# Binder substitutions against an archaeal GIY-YIG protein

The target was a GIY-YIG domain-containing protein from Archaea.

Target sequence: MSVRKGTYVLFVTLGSDRNITVGARGPHLFKAGTYCYVGSAMAGLDQRLARHLAHEKTLKWHIDYLTTVCDSSEAWISYPEPIPECELADRVGALGGIPEMEHFGCSDCRCLTHLFRVDAGTKTDLVSELHLARYRSP

Starting binder sequence: QLLLDGGLVVLDAGPIDILYDSKRNRVLAVDAGGDASDMSPEAVARDIRRAAAEYGISEADLRRALRPAIERLKRSPRMRRVLAGIELFVREQ

Computed backbone of the complex, before any changes:
Amino acid sequence: MSVRKGTYVLFVTLGSDRNITVGARGPHLFKAGTYCYVGSAMAGLDQRLARHLAHEKTLKWHIDYLTTVCDSSEAWISYPEPIPECELADRVGALGGIPEMEHFGCSDCRCLTHLFRVDAGTKTDLVSELHLARYRSP
Amino acid sequence: QLLLDGGLVVLDAGPIDILYDSKRNRVLAVDAGGDASDMSPEAVARDIRRAAAEYGISEADLRRALRPAIERLKRSPRMRRVLAGIELFVREQ
Repeated sequence: MSVRKGTYVLFVTLGSDRNITVGARGPHLFKAGTYCYVGSAMAGLDQRLARHLAHEKTLKWHIDYLTTVCDSSEAWISYPEPIPECELADRVGALGGIPEMEHFGCSDCRCLTHLFRVDAGTKTDLVSELHLARYRSP
Repeated sequence: QLLLDGGLVVLDAGPIDILYDSKRNRVLAVDAGGDASDMSPEAVARDIRRAAAEYGISEADLRRALRPAIERLKRSPRMRRVLAGIELFVREQ
């Protein structure tokens, strides 16, 4: 088994409005809908995405506060020639993603955020235009 | 936690994942999540120690494997917030 390294987007769907306390960032009202989280897994896509897609987990990352309460989630990968994480986030915004929280998932880069709200059309455009592949658990 | 062929393991050390080659005692990659709730050096070092214990990896071996990676990690802006914790772990007994 080889280690797959790449970047990804995680789509997280909330079926209703949720007031979620995002760690030390405090409470934030998330409107019902689908969110797109951008990340990289240079230590391995399979472990990272298995963790993100699990509903039960110890809360360590800010995205965990969404994935542990969401109604559904799915991941799409940029592999084997990954779009770099910050460029991927820029492309999500350019294709219609609406920034949700500033500096979410990107505190050390120049991106505004790695968390976006997307509708179904934007999600379709993202995976098509960026040539992302649906992640399937091994 | 995911185990890979050839003695490779991915250590889930809180805000970071460490791709570790146990056969060669080398750290192949470190990936920071970038947005963890506790990024203090003490918390990062504690998370690395916990991950080593969970996988049965000698802390001494892991320190030895991480030490040469530090110069590479210093060049990555993403590592800035976790680097002090990695260095703290490497300096511990």

All structures and effects here were computed rather than measured, with each outcome resting on a model's assessment of the predicted interface.

## The binder's loops and third helix

Round 1 changed binder aspartate 35 to glutamate, and predicted affinity stayed about level. The model could not place the binder reliably with either acid in this loop, so the starting design remained the baseline.

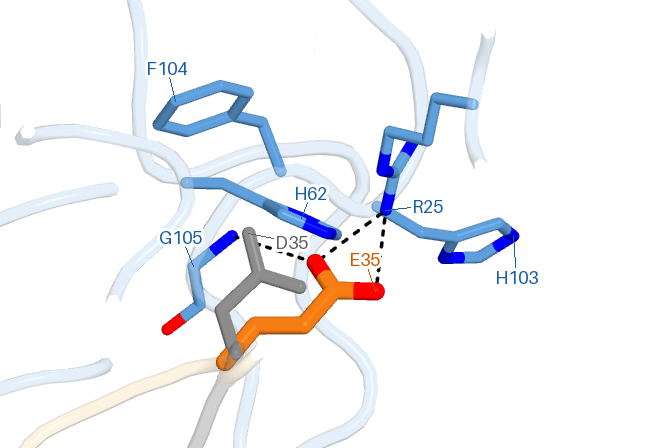
Aspartate 35 (gray, old) to glutamate (orange, new), with target Arg25, His62, His103, Phe104 and Gly105 in blue. Dashes in these pictures mark polar contacts in a single prediction; the text counts only contacts that most of the models share.

Round 2 changed leucine 3 to proline, and the modelled interaction got stronger. The binder now adopted a defined position, although this loop residue only grazed target Met1. Proline restricts the backbone, so the benefit may have come from shaping the N-terminal loop. This design became the baseline.

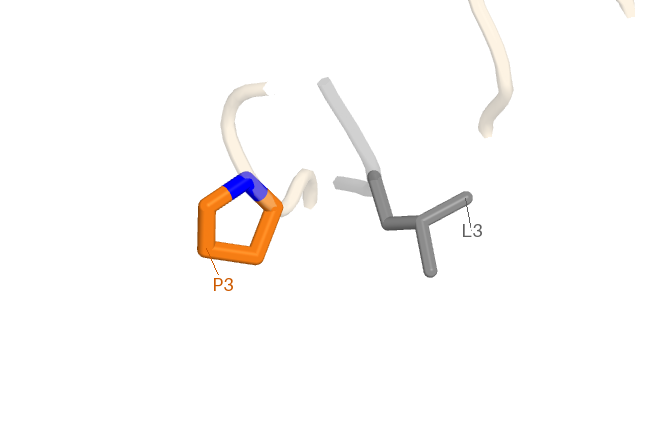
Leucine 3 to proline, with no target residue close enough to draw.

In round 3, arginine 80 to valine in the third helix had little predicted effect. The arginine had no consistent partner, and valine merely brushed target Asp108. The baseline was kept.

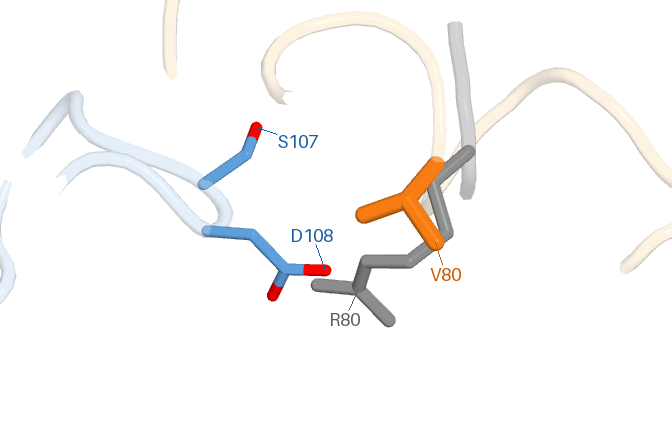
Arginine 80 to valine, near target Ser107 and Asp108.

## The binder's strands and neighbouring loops

Round 4 combined leucine 4 to tryptophan with aspartate 17 to glutamine, and predicted affinity fell. In the baseline, binder Leu4 rested against target Met1 and Val3, while Asp17, on the binder's second strand, formed a salt bridge with target Arg48. The variant had no reliable placement and was dropped. Added bulk, lost charge or both could have been responsible.

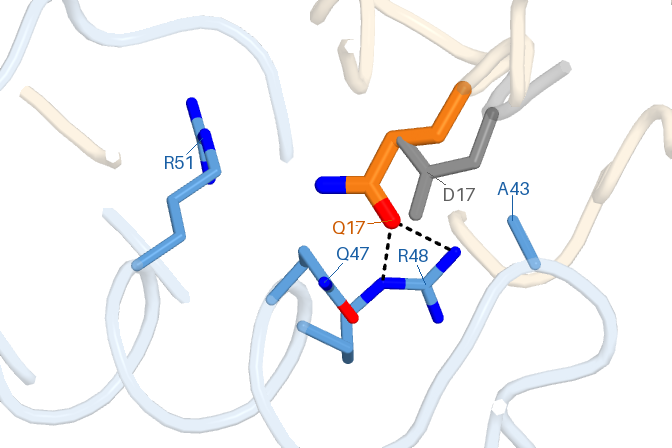
Aspartate 17 to glutamine, with target Ala43, Gln47, Arg48 and Arg51.

Round 5 paired aspartate 31 to leucine with aspartate 35 to lysine, and was predicted to weaken binding greatly. Asp31, on the binder's third strand, had lain against target residues 41 to 43, hydrogen bonding to the Met42 backbone and pairing with the charge of Arg48. Binder Asp35 had bonded to the backbones of target His62 and Gly105. With both acids gone, the binding position became uncertain, and the variant was discarded. Leucine cannot make Asp31's polar contacts, a plausible but unisolated cause.

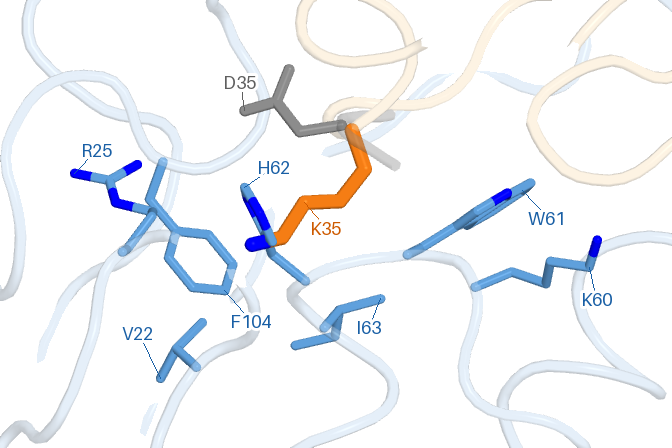
Aspartate 35 to lysine, laid onto the earlier design's pose, near target Lys60, Trp61, His62 and Phe104.

Alanine 29 to tryptophan, in round 6, left the modelled interaction much as it was. This third-strand alanine had only skimmed target Lys5 and Met42. The large ring settled against target Met42 and Ala43, but binder Leu19 lost its contact with that alanine, suggesting an even trade. The baseline stood.

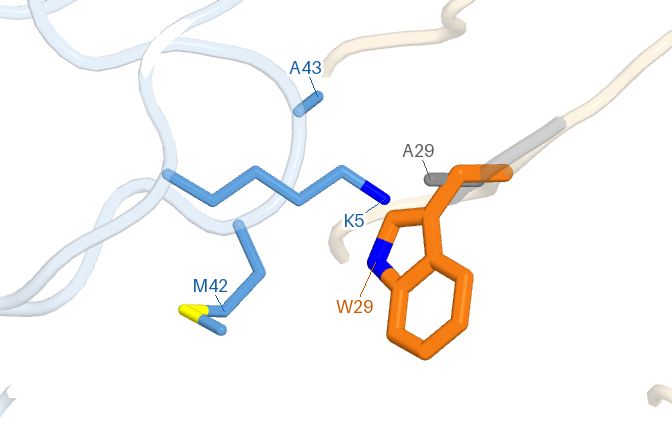
Alanine 29 to tryptophan, with target Lys5, Met42 and Ala43.

Round 7 changed glycine 14 to isoleucine and glycine 33 to aspartate, both in loops, with a neutral predicted effect. Binder position 14 exchanged a backbone hydrogen bond to target Trp61 for packing against target Lys60. Position 33, previously in faint contact, now bonded to target Tyr37 and leaned on Trp61. Gains and losses may have cancelled, and neither substitution was kept.

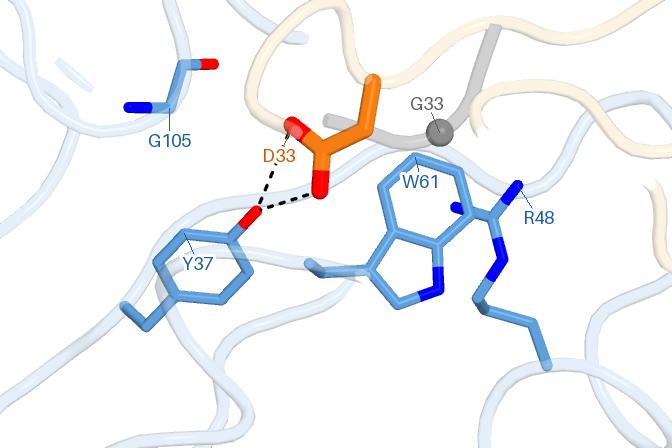
Glycine 33 to aspartate, with target Tyr37, Arg48, Trp61 and Gly105.

## The binder's charged positions and their surroundings

In round 8, aspartate 5 to glutamate and methionine 79 to leucine hardly moved predicted affinity. Either acid in the binder's N-terminal loop packed against target Met1 and paired with it backbone to backbone, although glutamate lost a further hydrogen bond. Binder position 79, in the third helix, had no lasting contact either way. The baseline was unchanged.

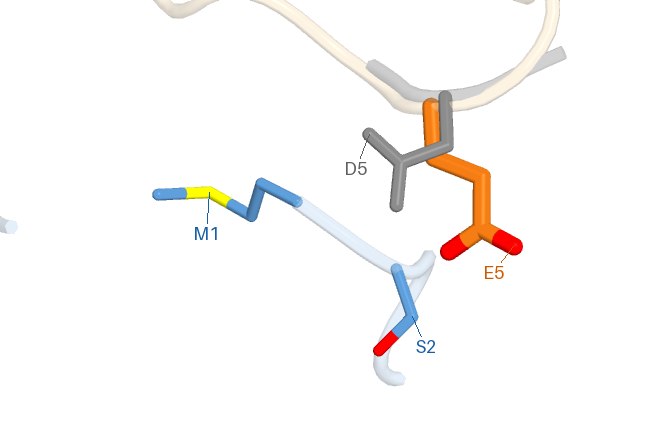
Aspartate 5 to glutamate, beside target Met1 and Ser2.

Round 9 introduced aspartate 17 to isoleucine and aspartate 35 to isoleucine, and the modelled interaction held steady. Binder Ile17 replaced the salt bridge with packing against target Ala43, Arg48 and Trp61, while binder Ile35 kept a hydrogen bond from its backbone to target His62. Contacts shifted elsewhere too: the backbone pairing with target Lys60 passed from binder Ser37 to Ala36. Neither acid appeared indispensable, perhaps because new packing compensated, but the pair was not carried forward.

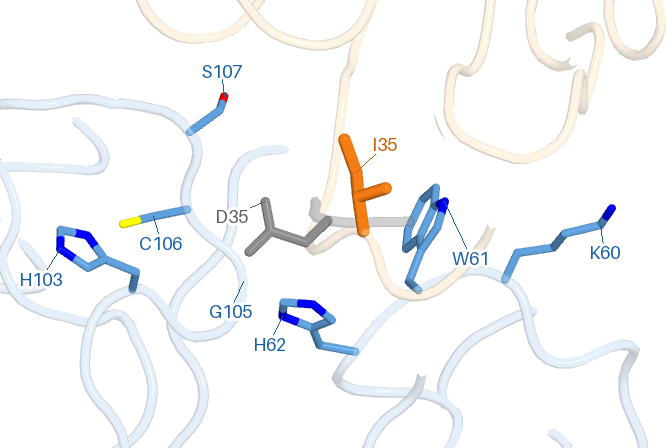
Aspartate 35 to isoleucine, with target residues including Lys60, Trp61, His62 and Gly105.

Round 10, leucine 4 to methionine with aspartate 35 to glutamine, was expected to hurt binding. The original residues had contacted target Met1 and Val3, and His62 and Gly105, respectively. The variant could not be positioned with confidence and was set aside. Since position 35 had tolerated isoleucine, losing binder Leu4 was the likelier cause, though unproven.

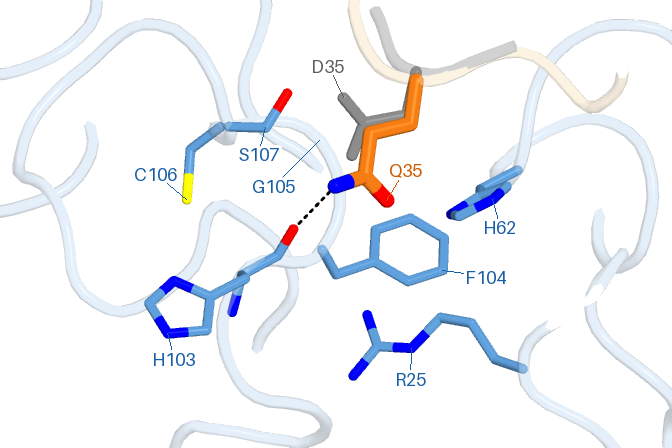
Aspartate 35 to glutamine, with target residues including Arg25, His62, Phe104 and Gly105.

In round 11, arginine 78 to glutamate and arginine 80 to lysine made no clear difference to predicted affinity. Arg78, in the binder's third helix, had hydrogen bonded to target Ser40, formed a salt bridge with Glu85 and rested on Asp108. Glutamate retained only a glancing contact with the last, and binder Lys80 found no partner. Binder Asp31 gained a bond to the target Ala41 backbone, but the contacts did not fully explain why charge reversal was tolerated. The baseline stayed.

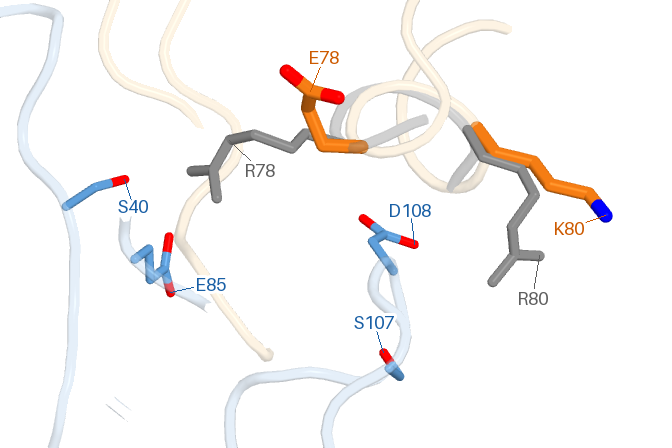
Arginine 78 to glutamate and arginine 80 to lysine, with target Ser40, Glu85, Ser107 and Asp108.

For round 12, leucine 4 to arginine and arginine 78 to phenylalanine, the predicted effect was negative. No dependable placement remained, and the pair was dropped. Binder Arg78's bonds to target Ser40 and Glu85 had just seemed expendable, so the trouble may have been a charge where leucine had met the target's nonpolar Met1 and Val3. The phenylalanine could also have contributed.

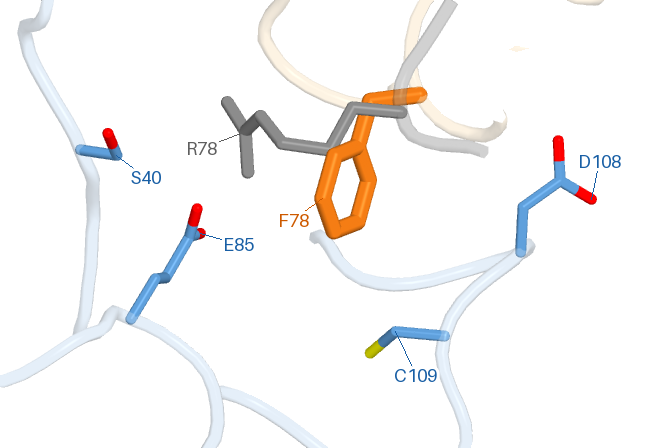
Arginine 78 to phenylalanine, with target Ser40, Glu85, Asp108 and Cys109.

## The target helix around Gln47

Round 13 changed leucine 2 to isoleucine and aspartate 12 to glutamine, and predicted affinity rose sharply. Binder Ile2 kept the loop's packing against target Met1, Asp46 and Pro138, added Ala50, and bonded through its backbone to target Gln47. On the binder's first strand, Gln12 gave up a salt bridge with target Arg51, instead lying against that residue and hydrogen bonding to the Gln47 backbone.

Binder Leu4 also gained contact with target Gln47, and binder Ala29 with target Ala43, while binder Ser37 lost its backbone pairing with target Lys60. Isoleucine's different branching and glutamine's longer reach may have fitted this helix better, but their contributions were not separated. Both entered the baseline alongside Pro3.

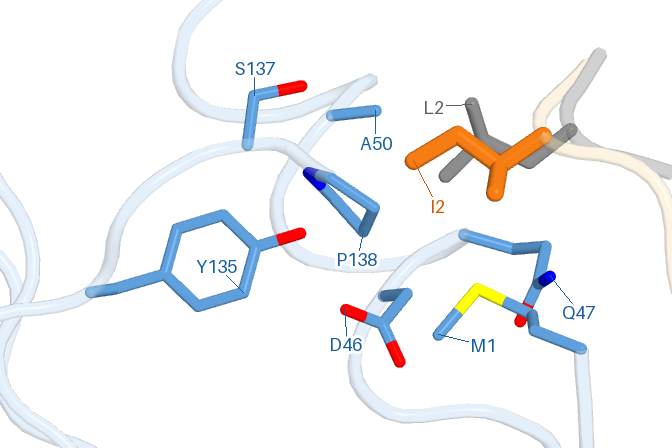
Leucine 2 to isoleucine, with target residues including Met1, Asp46, Gln47, Ala50 and Pro138.

## The binder's N-terminal loop and residues 31 to 38

Round 14 combined aspartate 5 to glutamate with aspartate 38 to glutamate, leaving predicted binding about the same. Binder Glu5 again kept the backbone pairing with target Met1, and now also touched Ser2. Binder loop position 38 had no regular partner before or after. Neither substitution was adopted.

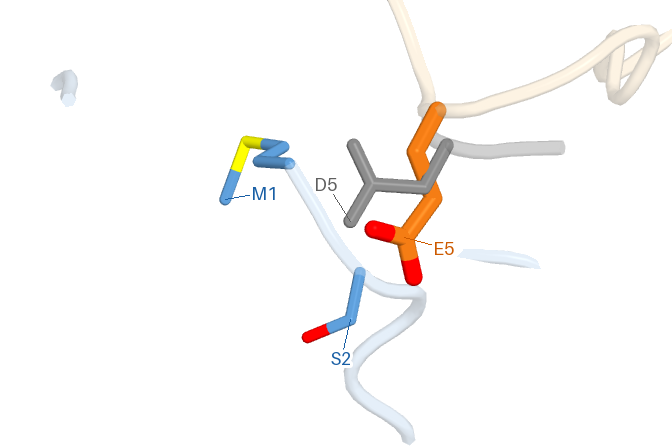
Aspartate 5 to glutamate, with target Met1 and Ser2.

In round 15, glycine 34 to proline and serine 37 to alanine were expected neither to help nor to hurt. Where glycine had grazed target Trp61, proline lay against target Gly105, Cys106 and Ser107. Alanine, which lacks a hydroxyl, lost serine's hydrogen bonds to target Ala24 and His62 and only brushed Ser107. Packing may have offset the lost bonds in this loop, and the baseline stood.

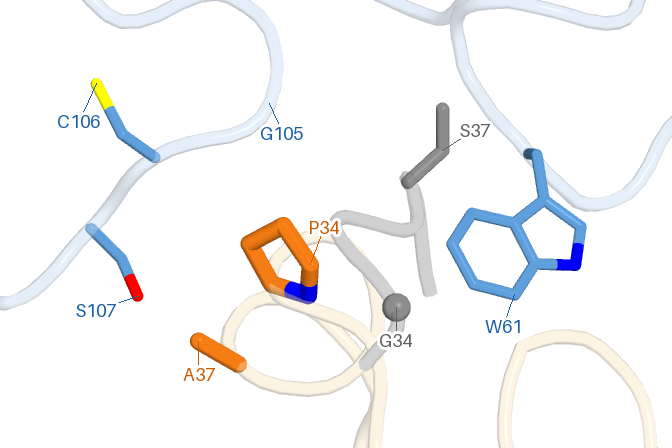
Serine 37 to alanine and glycine 34 to proline, with the old binder laid onto the new pose, near target Trp61, Gly105, Cys106 and Ser107.

Round 16 made the substitution aspartate 38 to glutamate alone, and the modelled interaction got weaker. Neither acid engaged the target consistently, although binder Asp35 lost a hydrogen bond to target His62. That hinted at an indirect effect on the loop, but the contacts did not explain why the substitution was tolerated in round 14. The baseline kept Asp38.

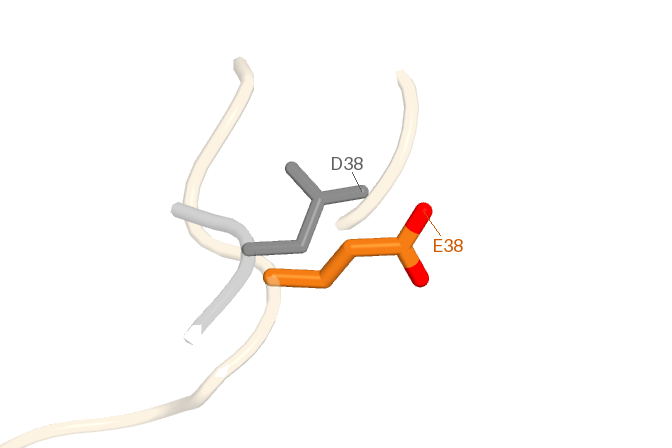
Aspartate 38 to glutamate, with no target residue near enough to show.

Glycine 34 to histidine, in round 17, left predicted affinity essentially unchanged. In place of glycine's faint contact with target Trp61, histidine packed against target Gly105, Cys106 and Asp108 and made hydrogen bonds to Ser107 and Asp108. Binder Ser37 also regained its backbone pairing with target Lys60. Why these additions brought no benefit was unclear, and the substitution was not kept.

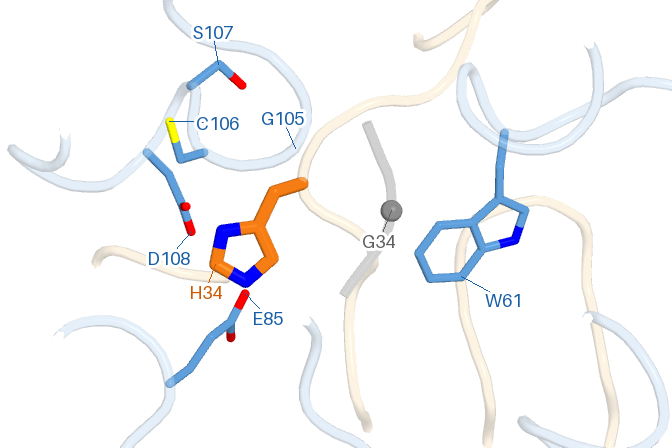
Glycine 34 to histidine, with target Trp61, Glu85 and Gly105 through Asp108.

Round 18 paired leucine 4 to phenylalanine with aspartate 31 to asparagine, and predicted affinity fell steeply. Binder Leu4 had fitted against target Met1, Val3 and Gln47, and binder Asp31 had bonded to target Met42 and Arg48. The variant had no trustworthy placement and was discarded. Asparagine preserves aspartate's size but cannot form a salt bridge, while phenylalanine is bulkier than leucine, so either could have mattered.

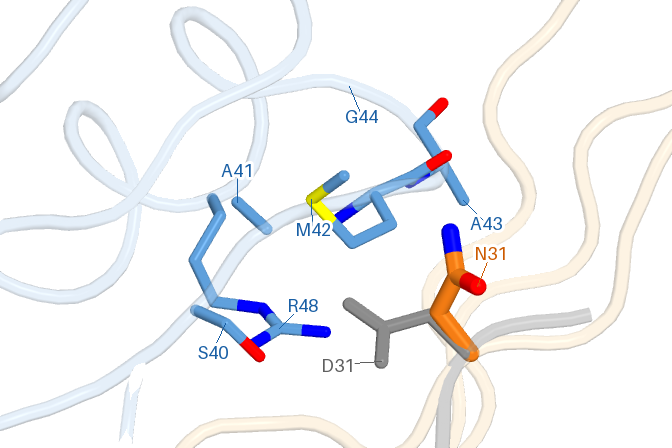
Aspartate 31 to asparagine, laid onto the earlier design's pose, with target Ser40 through Gly44 and Arg48.

## The whole interface

The best design came from round 13 and carried leucine 2 to isoleucine, leucine 3 to proline and aspartate 12 to glutamine. Its interface was confidently modelled, and its predicted binding was far stronger than the starting design's.

Final binder sequence: QIPLDGGLVVLQAGPIDILYDSKRNRVLAVDAGGDASDMSPEAVARDIRRAAAEYGISEADLRRALRPAIERLKRSPRMRRVLAGIELFVREQ

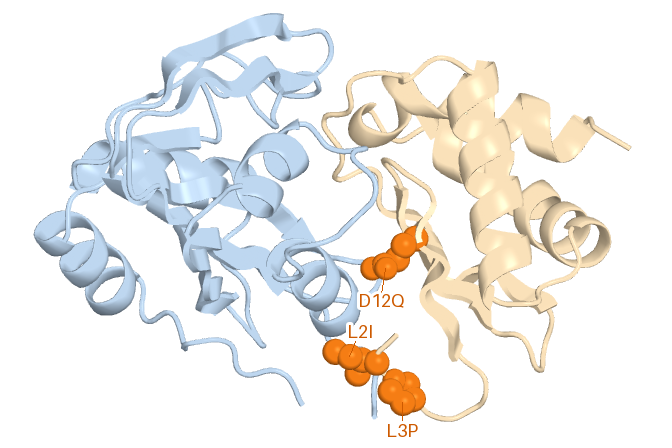
The final complex, with the target pale blue, the binder pale orange and side chains differing from the start as orange spheres.

The predictions favored a nonpolar Ile2, Pro3 and Leu4 on the binder, lying along the target's N-terminus and the helix around Gln47, together with a neutral hydrogen bonding glutamine at binder position 12. They also favored keeping binder Asp31 against target Met42 and Arg48, near where binder Leu19 and Ala29 covered target Ala43. Binder Asp17, Asp35, Ser37 and Arg78 supplied further polar contacts, but each was replaced in some paired substitution without a clear predicted cost.

The changes to avoid were at binder Leu4, where tryptophan, methionine, arginine and phenylalanine all accompanied weaker predicted binding, and Asp31, where both uncharged replacements accompanied large predicted losses. Neither position was changed alone, so these remained inferences. Glutamate at binder position 38 was also disfavored on its own, and larger side chains at positions 29, 33 and 34 added contacts without raising predicted affinity.